# Side-chain requirements of a nanobody against a McrBC restriction component

A surface that mixes hydrocarbon with charge poses a double problem: a binder must cover the nonpolar groups without leaving their polar neighbours stripped of water and unpaired. The site studied here, on a McrBC 5-methylcytosine restriction system component from unclassified Anaerolineae, was of this kind, with leucines and methionine lying among tyrosines, lysine and glutamates. No assay was involved, and all structures and outcomes were computational predictions.

Target sequence: MIESEKKKLDRYMHRYLHEHLPDCTVRDEHRLQGMLAYDVRRNPRGHRAPAPRPDFVILEGTRIAAMLDTKYRDLWELSLPREMLYQLVIYATSREAGGRAAILYPTLNPAAQEACIEVRDPLAGGRRAEVILRPVDMLRLERLVVSPHTAQQARAAVAYARWLAMGKPGIAG

Starting nanobody sequence: QVQLVESGGGLVQAGGSLRLSCAASGSISMLSVMGWYRQAPGKQRELVAAIEFFGDTKYADSVKGRFTLSRDNAKNTVYLQMNSLKPEDTAVYYCNVSGSSGYWGQGTQVTVSS

Predicted structure:
């Protein structure tokens, strides 16, 4: 049975984040219950709204610290597909995540850098949310996973996990 | 479009060693499983060894302990070190990406004489 590249990426990223973020909970396919709902008084057909479902949610205690999708596509070279952008915008408008969602993509290009798409008020121009495109340096990840685990290497693995999940000041370079 | 460039086959005496290499290029997934299959005359093609991006490997029972598969991800290349070769290892060896429904090399002949 051949596992899809997206599914392999999800499995690898879940394992890595889980193992190197011990102070957090990493949840797969967490449903954002209650974010979208029909007004009960204005729903004559009784339809149900879909619940948004990020690929990963990072929890600190009960608080959502990050919402992440993954994409098996080189987003350094190629643009983010419209449908994925719209999903990330929906995640990023969640108050729980501080107006931010990120998409992780694998790359072998060491020059790849984060990009940010601002979600703005079309009339007033103010920033309402951010969508972050974050490269995963797969050769660095390989070195952190397969190398002997000195204390220094363990700290580097934790720092990189924090950066991938949250963009906090781990050692990004 | 994917290209697989194989090298390293040939004739060797029983007990000897050979090293096969396969460099992949083109539109392939970095997360694709890479490896080697072999086919002896009159037999079905069989998996010899396969390796994932992070180094997890699988070997056929008949080669375990004698063959070592490794992968250089920066070069998208796999290497099969074949030690303690036996006449029954004689076959055409095919580089493969993504299993039986994936991509195949042209094959390289390995012949082990007794």
């Amino acid at each position: 049975m051949i596992e899809s590249e997206k599914k392999k990426l999800d499995r690898y990223m879940h394992r890595y984040l889980h193992e190197h973020l011990p102070d957090c909970t990493v949840r797969d396919e967490h449903r954002l219950q209650g974010m979208l709902a029909y007004d009960v008084r204005r729903n004559p057909r009784g339809h149900r709204a879909p619940a948004p479902r990020p690929d990963f949610v990072i929890l600190e205690g009960t608080r959502i610290a990050a919402m992440l999708d993954t994409k098996y596509r080189d987003l350094w070279e190629l643009s983010l597909p419209r449908e994925m952008l719209y999903q990330l915008v929906i995640y990023a408008t969640s108050r729980e995540a501080g107006g931010r969602a990120a998409i992780l993509y694998p790359t072998l290009n060491p020059a790849a850098q984060e990009a940010c798409i601002e979600v703005r008020d079309p009339l007033a121009g103010g920033r309402r949310a951010e969508v972050i495109l974050r490269p995963v340096d797969m050769l660095r990840l390989e070195r952190l996973v397969v190398s002997p685990h000195t204390a220094q290497q363990a700290r580097a693995a934790v720092a990189y996990a924090r950066w991938l999940a949250m963009g906090k000041p781990g050692i990004a370079g | 479009q994917v290209q697989l460039v194989e090298s390293g086959g040939g004739l060797v005496q029983a007990g000897g060693s050979l090293r096969l290499s396969c460099a992949a290029s083109g539109s392939i997934s970095m997360l694709s499983v890479m490896g080697w299959y072999r086919q002896a005359p009159g037999k079905q093609r069989e998996l010899v060894a396969a390796i994932e991006f992070f180094g997890d490997t699988k070997y056929a029972d008949s080669v375990k302990g004698r063959f070592t598969l490794s992968r250089d991800n920066a070069k998208n290349t796999v290497y099969l070190q074949m030690n303690s070769l036996k006449p029954e290892d004689t076959a055409v060896y095919y580089c493969n990406v993504s299993g039986s429904s994936g991509y195949w090399g042209q094959g390289t002949q390995v012949t082990v004489s007794s």

Residues were numbered sequentially along each chain, not by an antibody convention. All edits were in the binder, and each mutant was compared with the parent sequence, meaning the best design up to that point.

## The CDR1 and CDR2 contact surface

The predicted effect of L31T was strongly negative. In the parent sequence, Leu31 of the binder's CDR1 lay against target Lys8, Leu9, Tyr12 and Tyr72, with its backbone hydrogen-bonded to Lys8 and Tyr72. The mutant could not be placed reliably on the target. Threonine, shorter and more polar, probably could not fill the space between the target's helix and the loop bearing Tyr72.

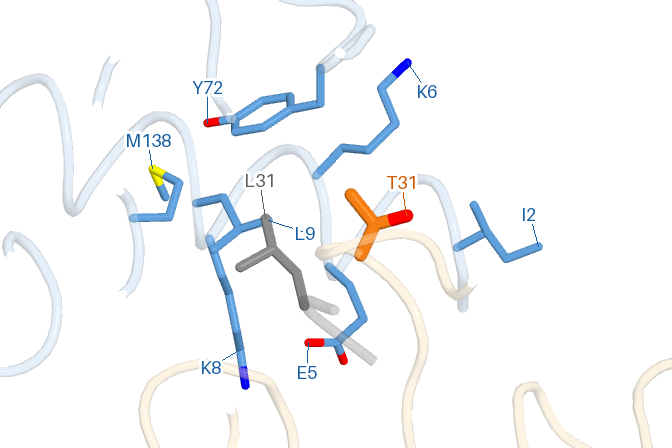
L31T is shown with the old side chain in gray, the new one in orange, and target residues, including Lys8, Leu9 and Tyr72, in blue. These views use one predicted model apiece and draw its polar contacts as dashes; some don't hold up in repeat predictions, and the text doesn't count them.

S32V was about level with the parent sequence by the score and was not retained. Binder Ser32 had only grazed target Glu5, and the valine similarly grazed target Lys8, while framework Ala74 gained contact with target Leu139. Neither side chain at position 32 appeared to contribute much in this setting.

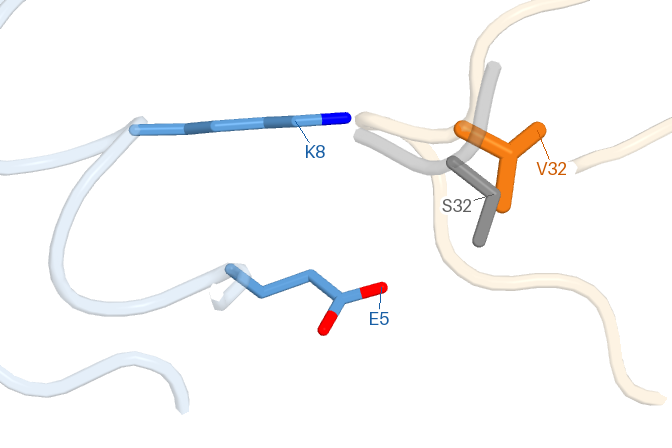
S32V is shown beside target Glu5 and Lys8.

The F53Y mutant was far inferior by the score. Phe53 of the binder's CDR2 had rested on target Leu108 and Met138, and with tyrosine no dependable pose emerged. The added hydroxyl may have lacked either room or a polar partner on this hydrophobic patch.

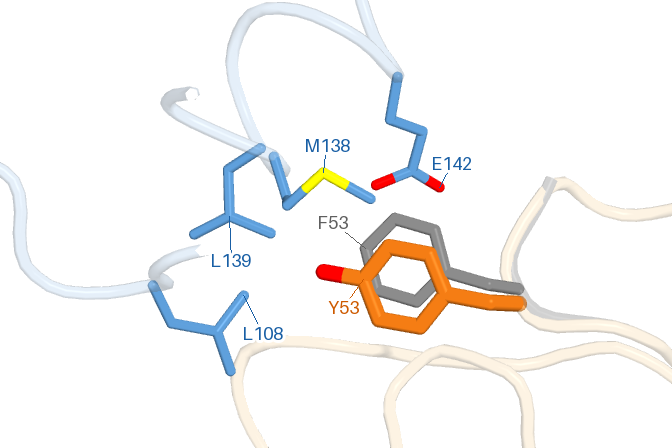
F53Y is overlaid on the parent pose, near target Leu108, Met138, Leu139 and Glu142.

L31I had a large negative predicted effect. The binder leucine's contacts with target Lys8, Leu9, Tyr12 and Tyr72 gave way to an uncertain placement. Because isoleucine matches leucine in size and is just as nonpolar, the result suggested a requirement of shape, with branching next to the backbone poorly accommodated.

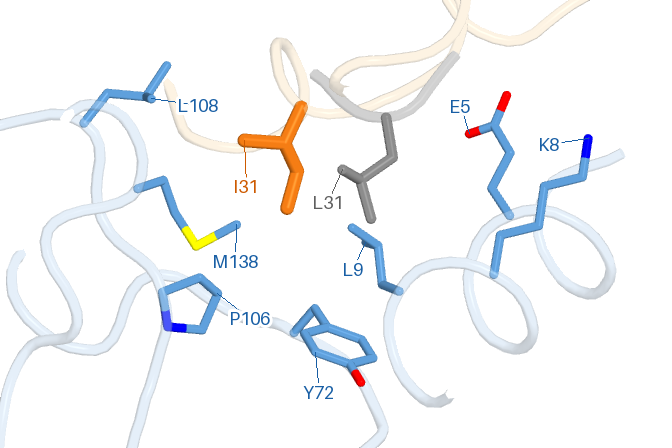
L31I is shown among target Glu5, Lys8, Leu9 and Tyr72.

By the score, F53P was also much inferior. No convincing complex replaced the one in which the binder's ring covered target Leu108 and Met138. Proline removes the aromatic surface and restricts the backbone, and either change could have disrupted CDR2.

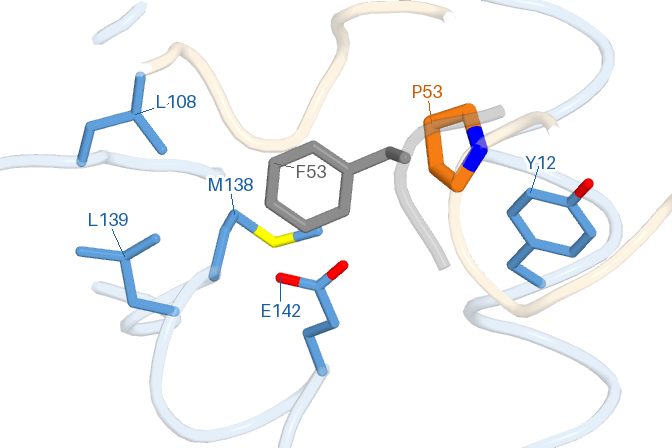
P53 of the F53P mutant is shown near target Tyr12, Leu108 and Met138.

For M30V + E52N, the predicted effect was sharply negative. Binder Met30 had reached across target Tyr72, Pro106, Thr107, Leu108 and Met138, and binder Glu52 had hydrogen-bonded to target Tyr12. Both side chains became shorter, and the mutant had no reliable pose. This pair alone could not show how much each edit cost.

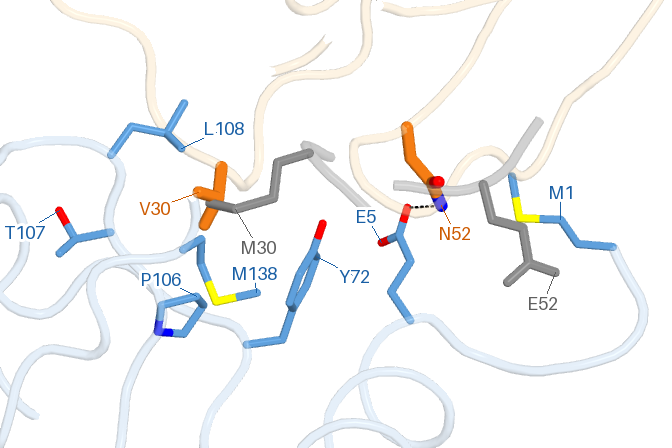
M30V + E52N is shown with target Tyr72, Pro106, Thr107, Leu108 and Met138.

The predicted effect of S29N was neutral, and the parent sequence was kept. Like the serine, binder Asn29 lay against target Glu5 and Tyr72 and hydrogen-bonded to them, as a small polar substitute might. Binder Glu52 gained a salt bridge to target Lys8 and binder Ala74 met target Leu139, without net benefit.

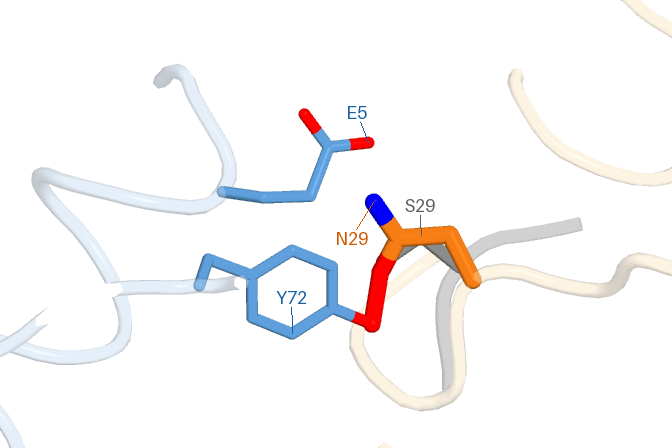
S29N is shown beside target Glu5 and Tyr72.

L31V + F53A proved far inferior by the score. The edits trimmed the binder side chains that had covered target Leu9 and Tyr12 from CDR1 and target Leu108 and Met138 from CDR2, and the placement became uncertain. Lost hydrophobic contact was a plausible cause, although neither edit was isolated.

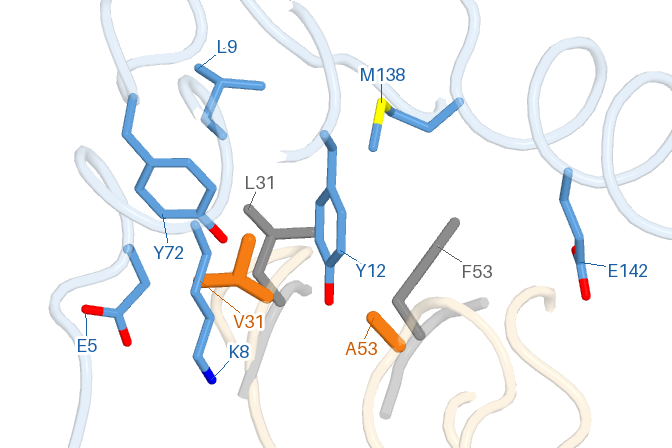
L31V + F53A is overlaid on the parent pose, with target Lys8, Leu9, Tyr12, Tyr72 and Met138.

A strongly negative predicted effect followed S29L + E52I. Binder Ser29 had hydrogen-bonded to target Glu5 and Tyr72, and binder Glu52 to target Tyr12. Hydrocarbon side chains cannot make such bonds, which may explain why no trustworthy pose was found, but either edit could have been responsible.

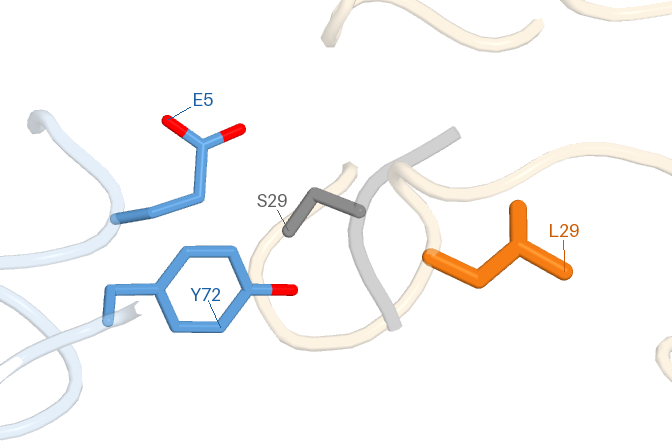
S29L is overlaid on the parent pose, beside target Glu5 and Tyr72.

M30V alone was inferior by the score. Binder Val30 still touched target Pro106, Leu108 and Met138, but lost the methionine's contacts with target Thr107 and Tyr72, including the backbone hydrogen bond to Tyr72. Neighbouring Ser29 also lost its packing against target Glu5 and its bond to Tyr72. Methionine's length therefore seemed to help seat CDR1. The penalty was milder than for M30V + E52N, implying that E52N had added to the damage in that pair.

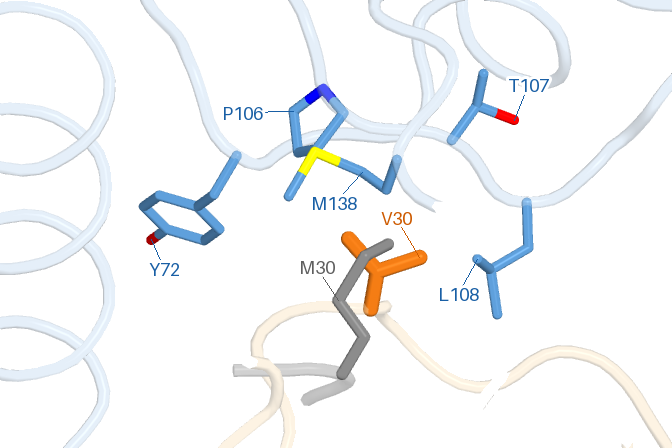
M30V is shown against target Tyr72, Pro106, Thr107, Leu108 and Met138.

## The polar edge at target Glu5 and Lys8

E52W had a negative predicted effect. The binder glutamate's hydrogen bond to target Tyr12 was replaced by tryptophan packing against target Ile2 and Lys8, and the nanobody shifted. Binder Val33 now touched target Glu5, and binder Asp56 bonded to target Tyr12. However, the backbone bonds from binder Met30 to target Tyr72 and from binder Leu31 to target Lys8 disappeared, as did the packing of binder Ser29 on Glu5. Accommodating the bulky ring apparently came at the expense of CDR1.

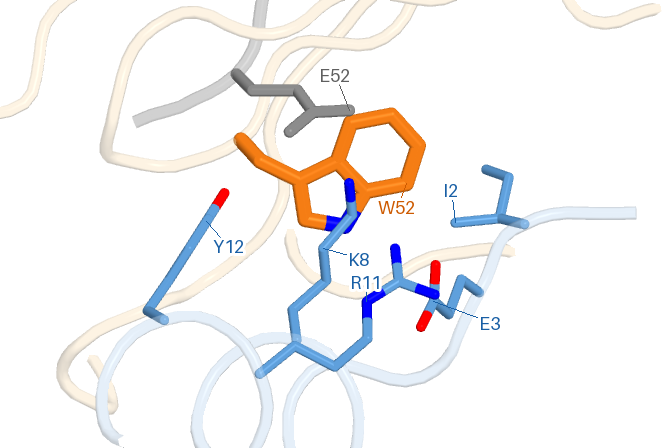
E52W is shown with target Ile2, Lys8, Arg11 and Tyr12.

I28F + V33T was superior by the score and became the parent sequence. Binder position 28 made no persistent target contact with either side chain. Binder Val33 had only brushed target Lys8, whereas Thr33, similar in shape but bearing a hydroxyl, hydrogen-bonded to it. Binder Glu52 also exchanged its bond to target Tyr12 for a salt bridge with Lys8. Better pairing of the lysine was a reasonable explanation, although an effect of Phe28 on the binder's loop could not be excluded.

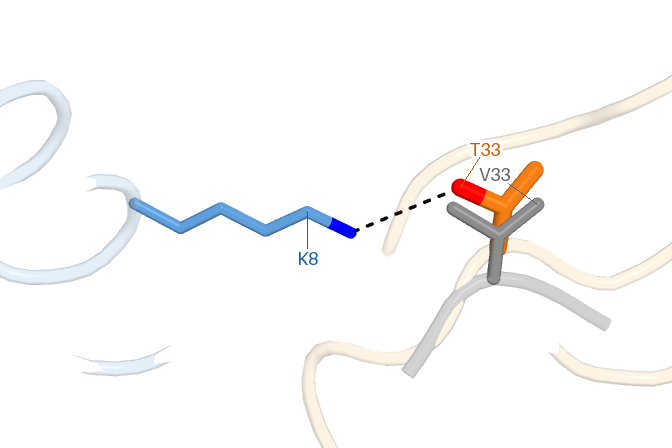
V33T is shown beside target Lys8.

The predicted effect of S29H was positive, and this edit was carried forward with I28F + V33T. Binder Ser29 had packed against target Glu5 and Tyr72 and hydrogen-bonded to the tyrosine, while His29 made only glancing contact with them. The contacts did not explain the gain.

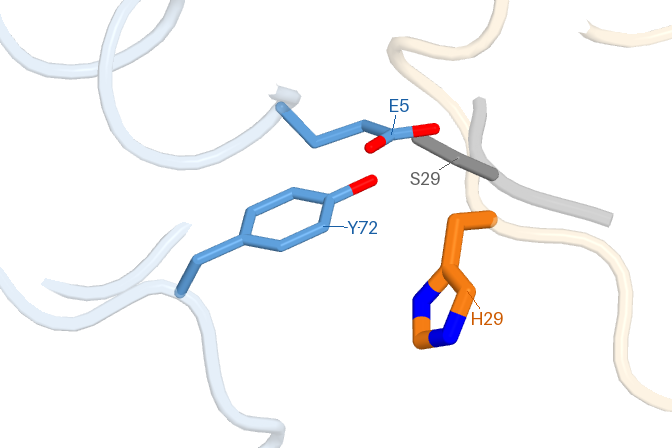
S29H is shown near target Glu5 and Tyr72.

## The face spanning target Tyr12 and Met138

Against this updated parent sequence, F54K was far inferior by the score. Binder Phe54, in CDR2, had nestled among the helical target residues Tyr12, Met138, Leu141, Glu142 and Val145. The lysine mutant could not be positioned with confidence. Any attraction to Glu142 presumably failed to offset replacing a broad ring with a charge in mostly nonpolar surroundings.

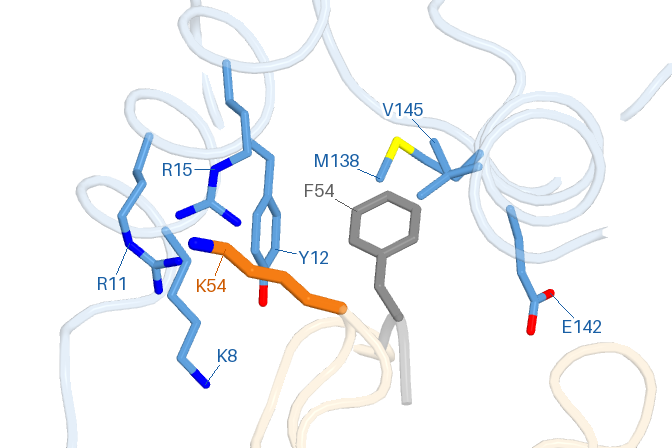
F54K is overlaid on the parent pose, among target Tyr12, Arg15, Met138, Glu142 and Val145.

With L31K, the predicted effect was severely negative. Binder Leu31 had contacted target Glu5, Leu9, Tyr12 and Tyr72 in this parent, and the mutant lacked a credible pose. Lysine would have brought a positive charge into a hydrophobic space near target Lys8. Together with the threonine and isoleucine mutants, this suggested that the position needed both leucine's shape and its nonpolar character.

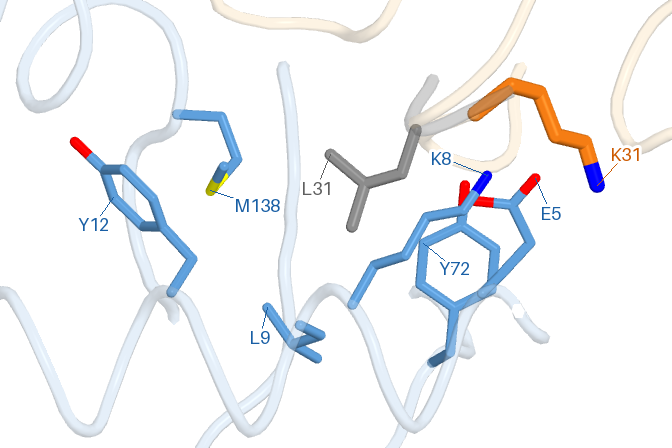
L31K is shown among target Glu5, Lys8, Leu9, Tyr12 and Tyr72.

The score placed F53H far below the parent sequence. The binder's contact with target Leu108 and Met138 again gave way to an unresolved placement. Histidine keeps a flat ring but is smaller and more polar, and its result, like tyrosine's, suggested that aromaticity alone was insufficient here.

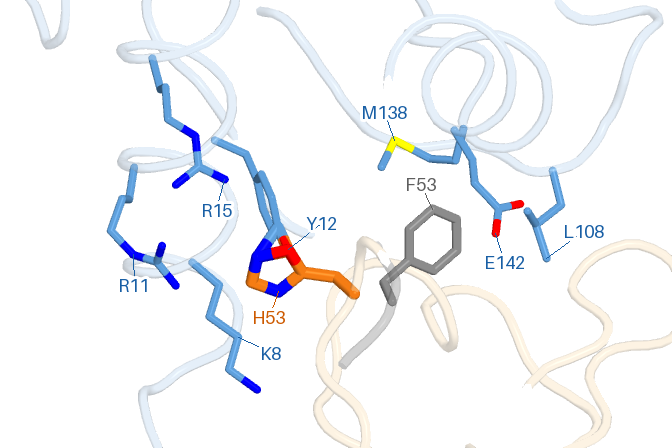
F53H is shown with target Tyr12, Leu108, Met138 and Glu142.

L31V + G99I had a large negative predicted effect. Binder Val31 touched only target Tyr72, losing the leucine's other packing and its backbone hydrogen bonds. In CDR3, Gly99 had grazed target Ile2, and Ile99 merely grazed target Tyr72. Binder Ser32 lost a hydrogen bond to target Glu5, while binder Glu52 left target Lys8 for a salt bridge with target Arg11 and a bond to target Tyr12. The lost contacts pointed toward L31V, but a contribution from G99I remained possible.

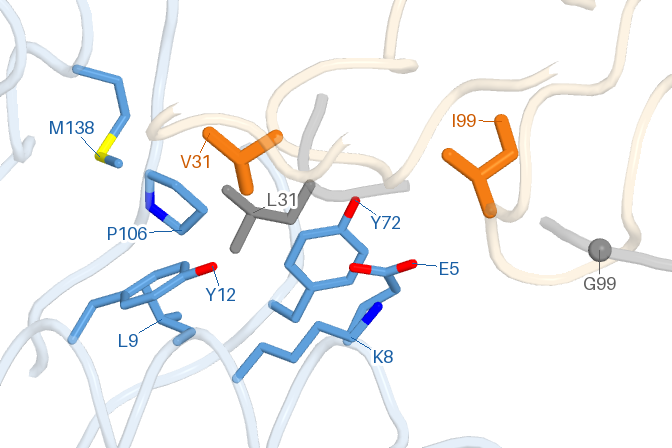
L31V + G99I is shown with target Glu5, Lys8, Leu9, Tyr12 and Tyr72.

T33V + F54Y was greatly inferior by the score. It removed the hydroxyl through which binder Thr33 bonded to target Lys8 and added one to the binder ring lying among target Tyr12, Met138, Leu141, Glu142 and Val145. No reliable pose resulted. Since Val33 had been compatible with a defined pose in the starting design, the tyrosine was suspect, but it was not tested alone.

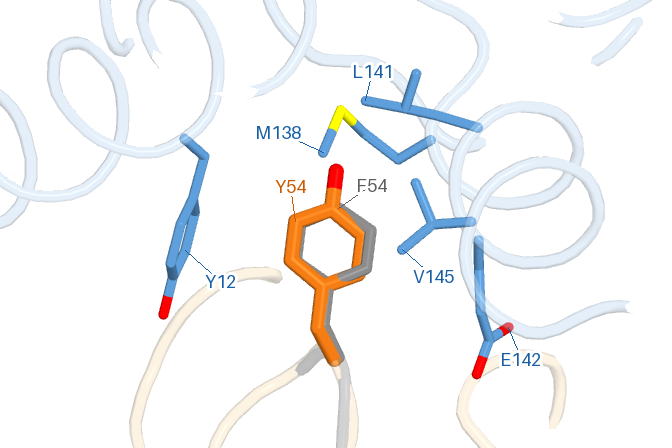
F54Y is shown among target Tyr12, Met138, Leu141, Glu142 and Val145.

## The interface as a whole

The best design of the series carried I28F + S29H + V33T. It was far superior to the starting nanobody by the score, and its interface was predicted with confidence.

Final nanobody sequence: QVQLVESGGGLVQAGGSLRLSCAASGSFHMLSTMGWYRQAPGKQRELVAAIEFFGDTKYADSVKGRFTLSRDNAKNTVYLQMNSLKPEDTAVYYCNVSGSSGYWGQGTQVTVSS

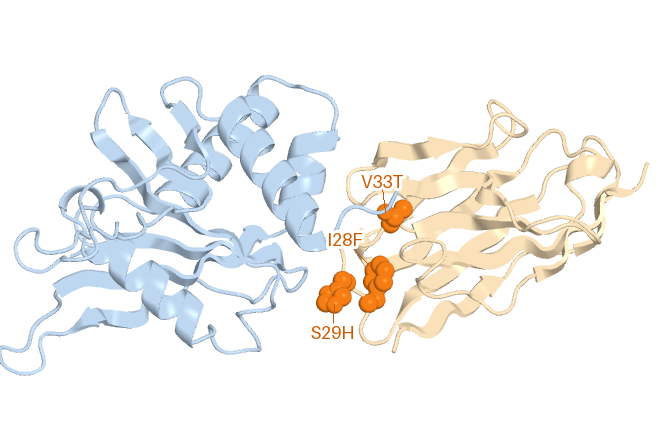
The whole final complex is shown with the target in pale blue, the binder in pale orange, and the side chains that differ from the start as orange spheres.

The predictions favored an interface carried by nonpolar binder side chains of particular shapes. In CDR1, the long Met30 stretched over the target's Pro106, Thr107, Leu108 and Met138, and Leu31 fitted against target Leu9, Tyr12 and Tyr72, with backbone hydrogen bonds tying this segment to target Lys8 and Tyr72. In CDR2, the unsubstituted rings of Phe53 and Phe54 covered the surface around target Met138.

Around this core, the preferred design gave the target's charges polar partners: binder Thr33 and Glu52 for Lys8, binder Ser32 for Glu5, and framework Asn73 for Glu142. There was more latitude at binder position 32, which tolerated valine, and at position 29, which tolerated asparagine and did best with histidine. The predictions argued against shortening Met30, changing the branching or polarity of Leu31, replacing either CDR2 phenylalanine with a polar or smaller residue, and trading Glu52 for hydrophobic bulk.